# Designing a minibinder for a UspA domain-containing protein

The target is a UspA domain-containing protein from Mesangiospermae.

Target sequence: MAAAEEAAGGGGGGGSSPGKRPVMVVGIDDSEHSYYALEWTLQHFFAPGQPQQYRLAVLTAKPPASSVIGIAGIGAAELLPTVEADLKRTAARVMDRAKGLCAEVADVSYEAIEGDARGVICEAVDRHHAEILVIGCHGYSKWKRAVLGSVSDYCTHHAHCTVMVVKRPKHNH

Starting binder sequence: GLKTYLLKVFPPPEERALLKAIAEAEGEEDEDEDDAFATTIIIDSHDHEILRRFIKEFLSPIKIHGIEVNRQLLN

The two are predicted to dock like this:
């Protein structure tokens, strides 16, 4: 699926080129919170008619089917093709939505990478030498601000760049 | 510790009034605070210059109808 699009973003040419713009990475999944974060990013950093100060990289993680089924053993191999197909459809849906949202962005790449989201995102930040990572925040509990084990919590501790966590308003329209 | 910044980006006052009316009609009137309509941005940064550029170039000008920066809650 995303392997065909993995080519290239920087396949430029020989020689060093001054003036490459820094990279902003946005991590998304199939949730309205993550789409909100991407839309918010586009509105504030990639508005039409303004000079683009960043290159945009939109990432989603596709977990391996084995990690979704668990290691029960019996019957797991029988389910792998079905779960794998579903995970691929989900990643494709996420990327299609992202391409629609980013249709007017001149310099954007899309990556669907197999692996755990936390590791995939942090590795992509390093690979792109990203200046900023943007991720959405889910969890609307008034009493609990922390969602332990969330991608946002992991990335604030492990990503090697500035991390922006964008939380949709409770009363969004 | 690590420096973390919390920003709230508010919609225009007219839009806030409309959003409040919609929320009340949907039975969500328990949330009377203006920040229920704000986008909350949590920024964790080790690089002051990136943060300053972000706030100065993208959050402070004409598109923002109120920014609250609270460094003390997160330190």
């Amino acid at each position: 699926m995303a392997a065909a699009e993995e080519a290239a973003g920087g396949g430029g040419g020989g020689g060093s080129s001054p003036g490459k713009r820094p990279v902003m990475v946005v991590g998304i999944d199939d949730s309205e919170h993550s789409y909100y974060a991407l839309e918010w990013t586009l509105q504030h950093f990639f508005a039409p008619g303004q000079p683009q100060q960043y290159r945009l990289a939109v990432l989603t993680a596709k977990p391996p089917a084995s990690s979704v089924i668990g290691i029960a053993g019996i019957g797991a191999a029988e389910l792998l093709p079905t779960v794998e197909a579903d995970l691929k459809r989900t990643a494709a849906r996420v990327m299609d939505r992202a391409k629609g949202l980013c249709a007017e962005v001149a310099d954007v790449s899309y990556e669907a990478i197999e692996g755990d989201a936390r590791g995939v995102i942090c590795e992509a930040v390093d690979r792109h030498h990203a200046e900023i990572l943007v991720i959405g925040c889910h969890g609307y509990s008034k009493w609990k601000r922390a969602v332990l084990g969330s991608v946002s919590d992991y990335c604030t501790h492990h990503a090697h760049c500035t991390v922006m966590v964008v939380k949709r308003p409770k009363h969004n329209h | 510790g690590l420096k973390t910044y919390l920003l709230k980006v508010f919609p225009p006052p007219e839009e806030r009034a409309l959003l409040k009316a919609i929320a009340e009609a949907e039975g969500e009137e328990d949330e009377d605070e203006d920040d229920a309509f704000a986008t909350t941005i949590i920024i964790d940064s080790h690089d002051h210059e990136i943060l300053r550029r972000f706030i100065k170039e993208f959050l402070s000008p004409i598109k923002i109808h109120g920014i609250e920066v609270n460094r003390q809650l997160l330190n």

Every structure and binding outcome here is a computational prediction, and none comes from an experiment.

## Strand 2 and the loops

Step 1. Would the swap D44S be expected to make the starting binder worse at binding the target, or better?

Result: Better, by prediction. On the binder's strand 2, D44 rests against target T156 and forms a backbone hydrogen bond with target V163. Serine keeps the bond and gives up T156. Elsewhere, binder E28, I43 and F54 gain contacts with target H173, T162 and Y54, respectively. A smaller, uncharged side chain may let the paired strands settle more comfortably. This variant becomes the reference, the best design so far, on which new swaps are made.

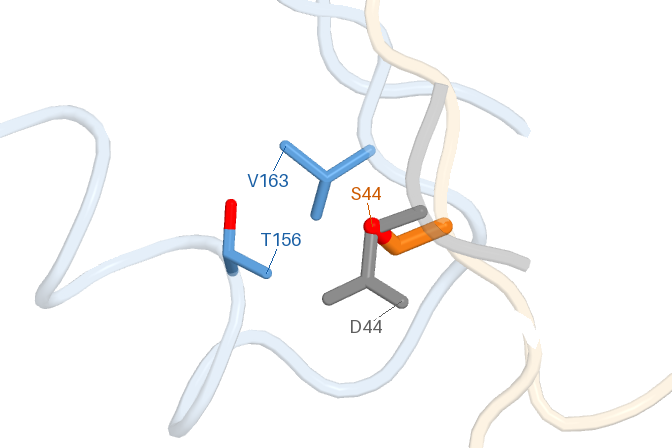
D44S beside target T156 and V163, with the old side chain in gray, the new one in orange and the target's residues in blue. In every panel, a dashed line is a polar contact in that particular model; some don't hold up in repeat predictions, and the text doesn't count them.

Step 2. What is the verdict on F37L?

Result: Predicted to be neutral. The binder's loop residue F37 lies against target H171, whereas leucine only grazes H171 and P169. A few contacts shift elsewhere, but the aromatic ring appears dispensable. As with any tie, the reference stays unchanged.

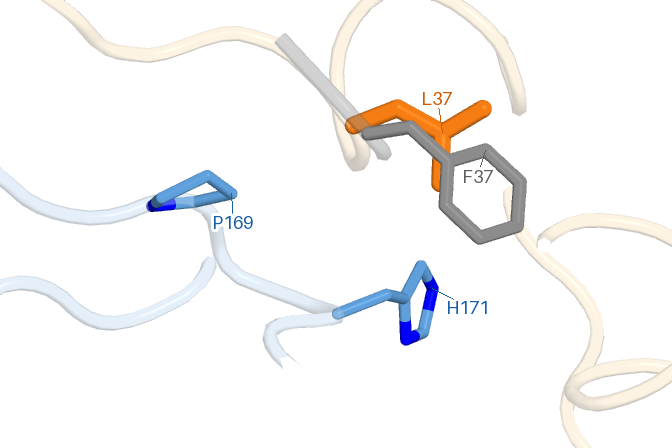
F37L near target P169 and H171.

Step 3. Is predicted binding up, down or flat after I67E?

Result: Flat. In this design, neither isoleucine nor glutamate at this binder loop position holds a lasting contact with the target, which may be why the added charge matters so little. The swap is set aside.

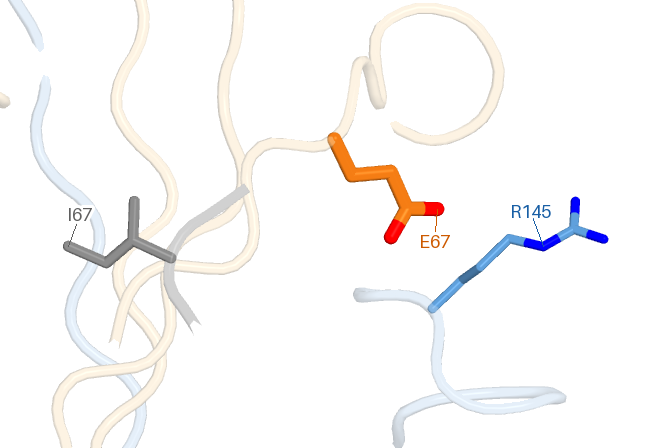
I67E with target R145, the old binder superimposed on the new pose.

## Helix 2 and the wider binding face

Step 4. Following I50A and P61I together, how does the binder compare with the reference?

Result: It is predicted to bind better. Both swaps lie in the binder's helix 2. Position 50 only brushes target T162, before and after. P61 has no persistent partner, but isoleucine there settles against target H44 and F45. Binder L2 and H46 also pick up target H157, and binder V9 meets target W40, while binder E28 loses its hydrogen bonds to the target.

Isoleucine offers the target's rings a nonpolar surface and restores the backbone NH that proline lacks. That is a plausible explanation, but neither swap is tested alone, so the credit belongs to the pair. Both enter the reference.

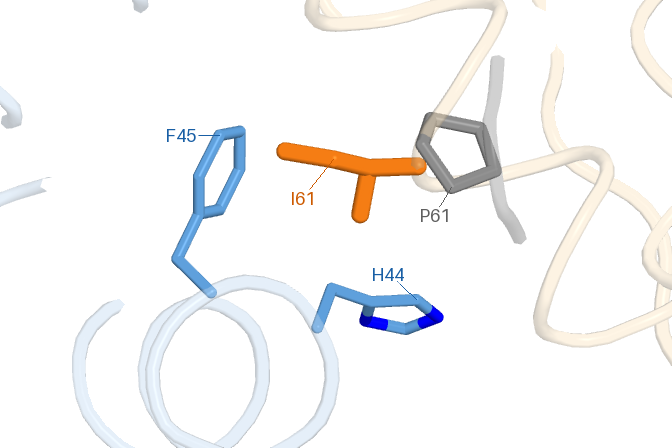
P61I beside target H44 and F45, the old binder superimposed on the new pose.

Step 5. Would V9I make this binder worse or better at binding the target?

Result: Neither, in the model. Valine on the binder's strand 1 already touches target W40. Isoleucine does the same, and its extra carbon finds no new partner. V9 stays.

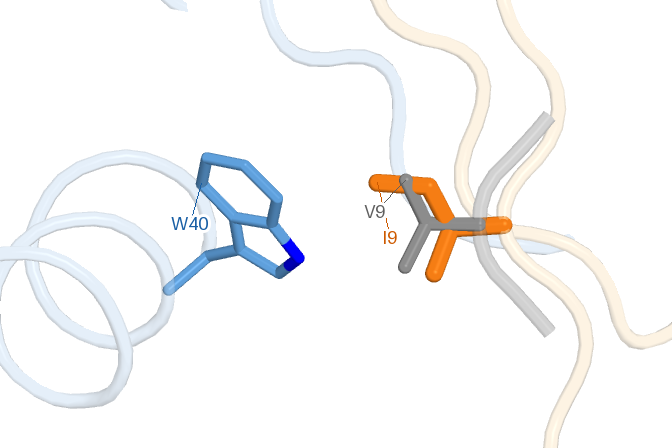
V9I beside target W40.

Step 6. What is the verdict on I61M?

Result: Neutral for computed binding. Isoleucine in binder helix 2 meets target H44 and F45, while the more flexible methionine retains only F45. Binder E28 regains a hydrogen bond to target H171. Position 61 seems to accept more than one nonpolar shape, and the reference keeps isoleucine.

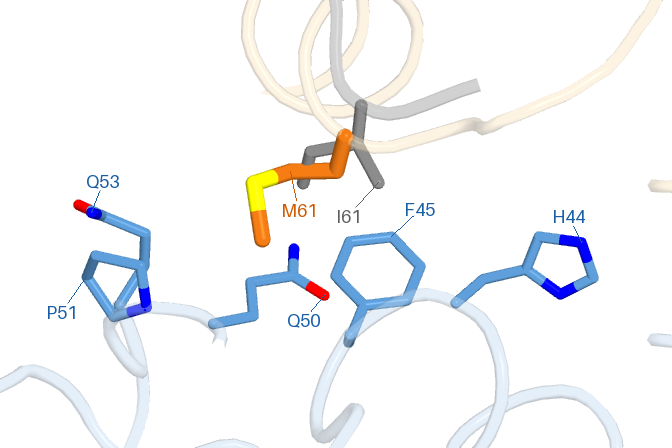
I61M among target H44, F45, Q50, P51 and Q53.

Step 7. Up, down or flat: where does binding go with A36D and H65N?

Result: Flat, as predicted. The binder's loop residue A36 forms a backbone hydrogen bond with target K170. Aspartate extends that bonding to H171 and leans on both residues. In binder helix 2, histidine and asparagine alike only skim the region around target H44. The added contacts bring the pair no evident advantage, and neither swap is kept.

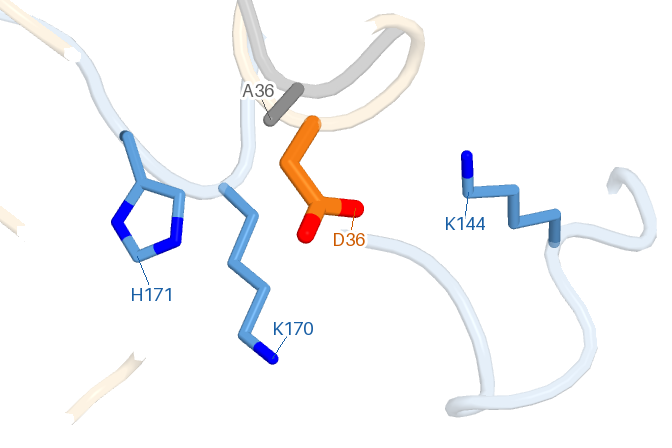
A36D near target K144, K170 and H171.

Step 8. Following H65R, how does binding compare with that of the reference?

Result: It is expected to be comparable. Binder H65 makes only glancing contact with target Q43, H44 and A47, and arginine finds no lasting partner despite its reach. There seems to be little to lose at this point on helix 2. H65 remains.

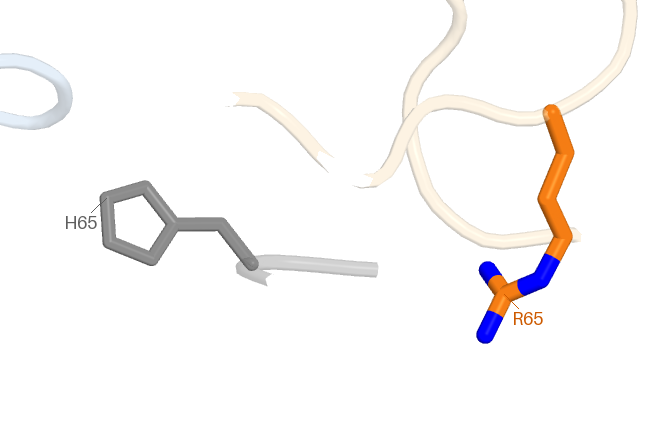
H65R, the old binder superimposed on the new pose, with no target residue near enough to draw.

## Loops facing the target's histidines

Step 9. Suppose the binder takes H46E: would it bind worse or better?

Result: Neither, according to the prediction. The binder's loop residue H46 hydrogen-bonds to the backbone of target H157. Glutamate merely brushes H157, and binder L2 loses its hold on that residue too. These contacts apparently contribute little. The swap is not carried forward.

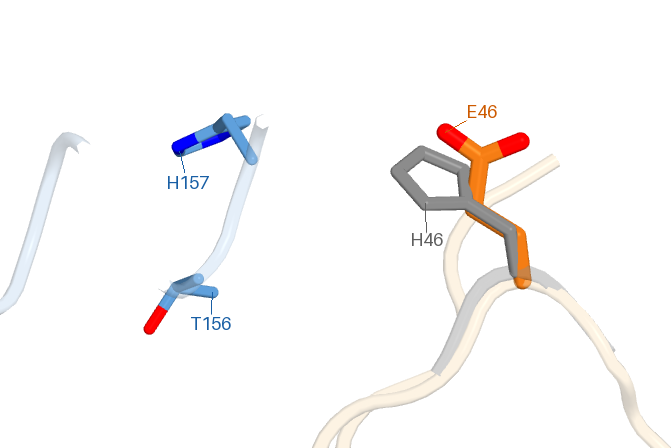
H46E near target T156 and H157.

Step 10. And the verdict on H46I?

Result: Neutral in the model. Isoleucine's side chain cannot form the hydrogen bond to target H157, and it makes no sustained contact in its place. With both a charged and a nonpolar replacement tolerated, that bond looks optional. The reference retains H46.

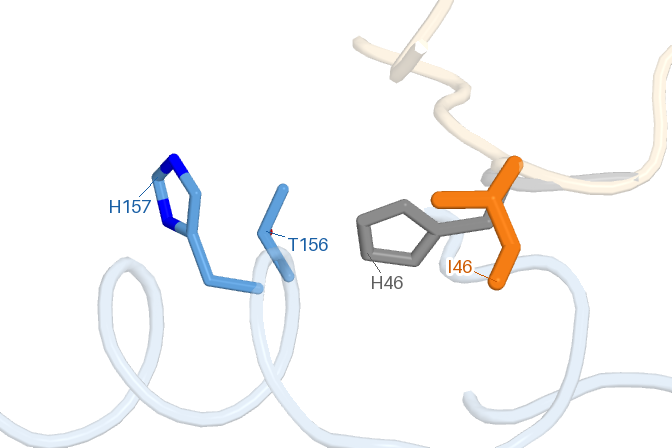
H46I near target T156 and H157.

Step 11. Does F37Y send predicted binding up or down, or leave it flat?

Result: Flat. In the current reference, binder F37 only grazes target P169, while tyrosine lies against target H171. Taken with the leucine variant, this suggests that contact between this loop position and H171 is not decisive. F37 stays.

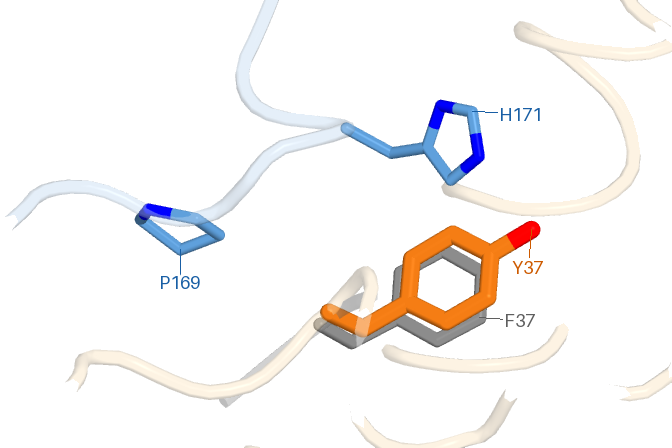
F37Y near target P169 and H171.

Step 12. Following I67E, how does the binder compare with the current reference?

Result: It is predicted to bind better. The binder's loop residue I67 now rests against target H44, and glutamate keeps that contact while adding a hydrogen bond to it. Binder H65 and E28 also gain hydrogen bonds, to target Q50 and H171 respectively, while binder V9 leaves target W40 and binder I62 leaves target H44.

Why does this differ from step 3? There, position 67 has no stable partner. With I50A and P61I in place it sits beside the target's histidine, which can donate a hydrogen bond to a carboxylate. The swap's value probably depends on that placement. I67E joins the reference.

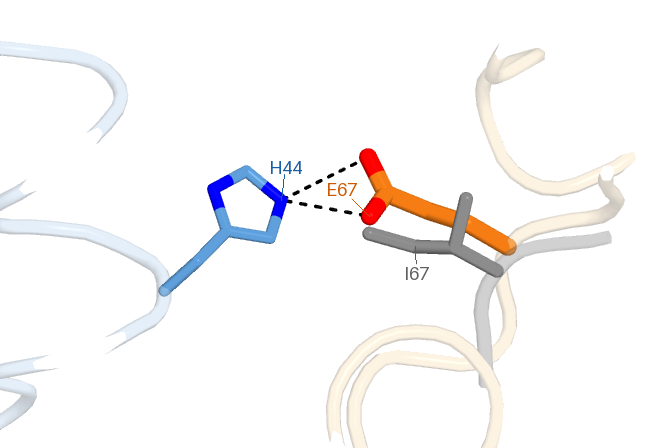
I67E beside target H44.

## The paired strands and their surroundings

Step 13. Would I41F with E57K make binding worse or better?

Result: Neither, as computed. On binder strand 2, phenylalanine covers the same target residues as isoleucine: W40, M164 and V166. On helix 2, lysine preserves E57's hydrogen bonding to target Y54, adds a bond to Q53 and forms a salt bridge with E131. Meanwhile, binder T39 loses target W40 and binder H65 loses target Q50. Gains and losses may cancel, though the swaps' separate effects are unknown. Neither is kept.

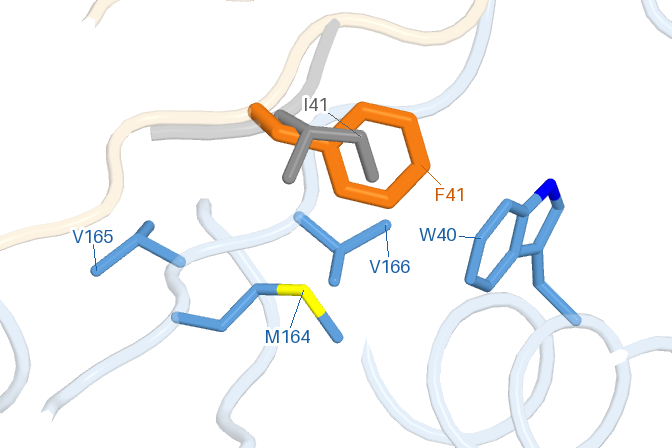
I41F among target W40, M164, V165 and V166.

Step 14. What is the verdict on L2F?

Result: Neutral, by prediction. L2, in the binder's opening loop, touches target H157, and the larger phenylalanine reaches T156 as well. Covering more of this patch seems to add little, so L2 remains.

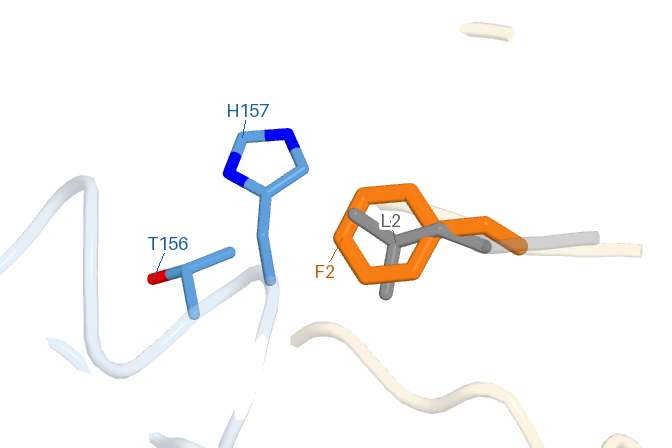
L2F beside target T156 and H157.

Step 15. Is modelled binding up, down or flat after I61V?

Result: Flat. Although shorter than isoleucine, valine still reaches target H44 and F45 from helix 2, and binder H65 gains a hydrogen bond to the backbone of target Q43. As with methionine, nonpolar character appears to matter more than exact size. I61 stays.

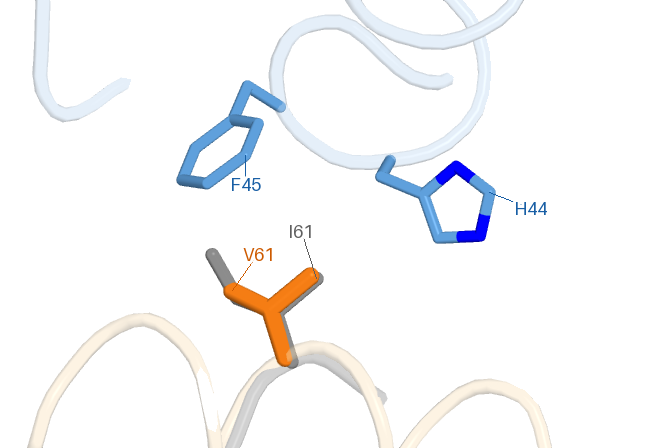
I61V beside target H44 and F45.

Step 16. Following L2S and I43M, how does the binder compare with the reference?

Result: It is predicted to bind comparably. Serine gives up the binder loop's contact with target H157, while methionine on strand 2 rests against target M164 just as isoleucine does. Together with L2F, this suggests that position 2 is permissive, although one swap could be masking the other. Both are set aside.

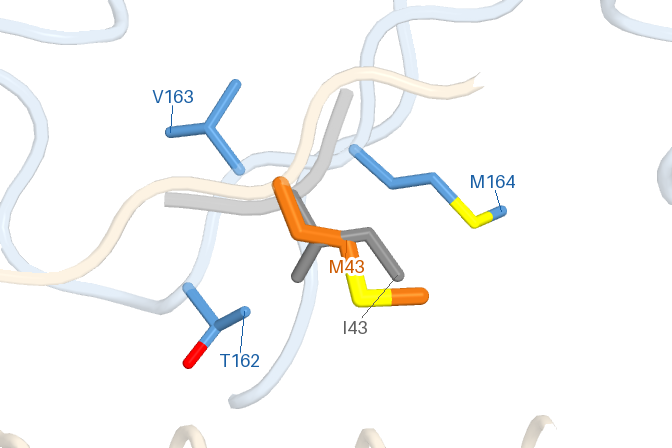
I43M near target T162, V163 and M164.

Step 17. Would I42V leave the binder worse or better at binding?

Result: Neither, in the prediction. This residue of binder strand 2 hydrogen-bonds to target V165, backbone to backbone. Valine, also branched and well suited to strands, preserves the pairing, which likely explains the tie. I42 is retained.

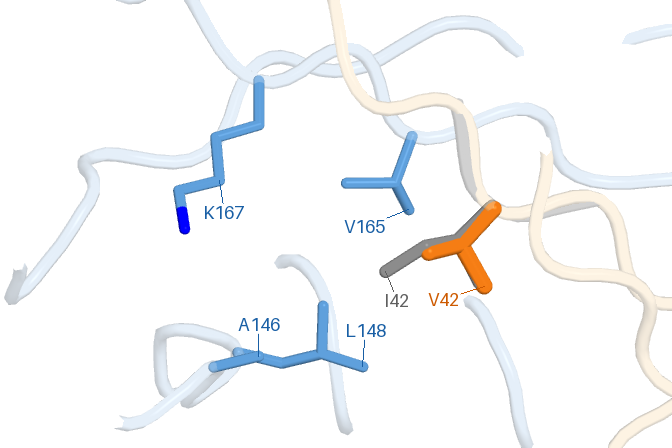
I42V among target A146, L148, V165 and K167.

Step 18. What is the verdict on D30L with T40Y?

Result: Predicted to be neutral. In the binder's loop, leucine turns D30's light touch on target H171 into closer contact. On strand 2, tyrosine keeps T40's backbone bond and packing with target K167. Binder E28 gains a hydrogen bond to target H173, yet extra contact with the target's tail again brings no clear benefit. Neither swap is adopted.

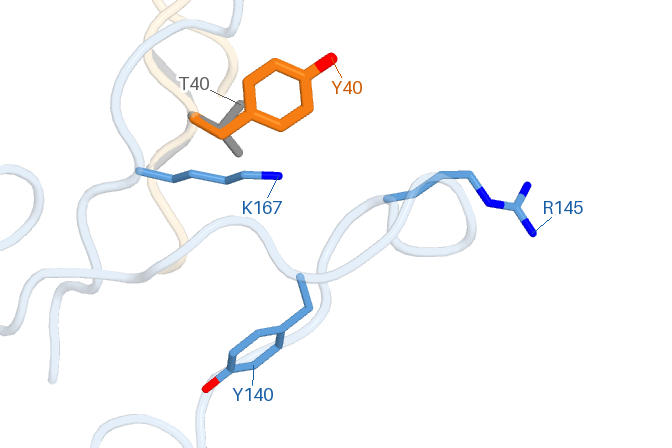
T40Y near target Y140, R145 and K167.

## The whole interface

The best design in the series comes from step 12 and carries D44S, I50A, P61I and I67E. Its predicted binding is far better than that of the starting binder, and its interface is modelled with confidence.

Final binder sequence: GLKTYLLKVFPPPEERALLKAIAEAEGEEDEDEDDAFATTIIISSHDHEALRRFIKEFLSIIKIHGEEVNRQLLN

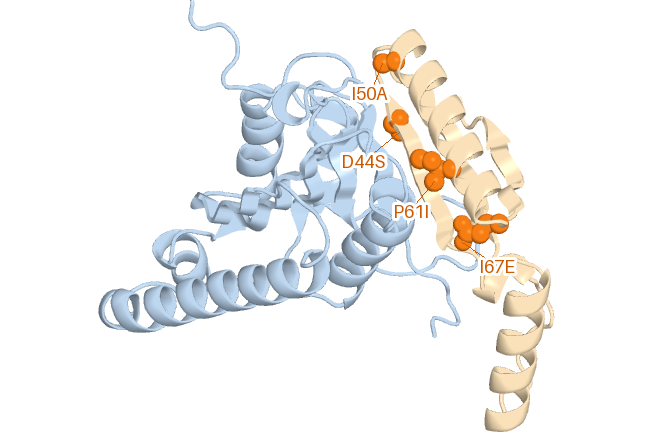
The final complex, with the target in pale blue, the binder in pale orange and the side chains that differ from the start as orange spheres.

So what does this target want from a binder? The predictions favor a strand that pairs with the target's own, with binder positions 40, 42 and 44 bonding through the backbone to target K167, V165 and V163. Side chains can vary at 40 and 42, while small, neutral serine is preferred to aspartate at 44. Nonpolar residues at binder 41 and 43 cover the patch formed by target W40, M164 and V166, flanked by hydrogen bonds from binder T39 and S45 to target Y36 and T162.

On helix 2, the favored design sets F54, F58, I61 and I62 against the surface around target W40, H44, F45 and M164. Of these binder positions only 61 is varied, and isoleucine, valine and methionine serve about equally there. Alanine is sufficient at binder 50. With the helix arranged this way, the predictions favor glutamate at binder 67 as a hydrogen-bond partner for target H44.

They argue against aspartate at binder 44 and against the combination of I50 and P61. They also give little reason to chase extra contacts with target H157 or the tail around H171, where contacts come and go with little change in predicted binding.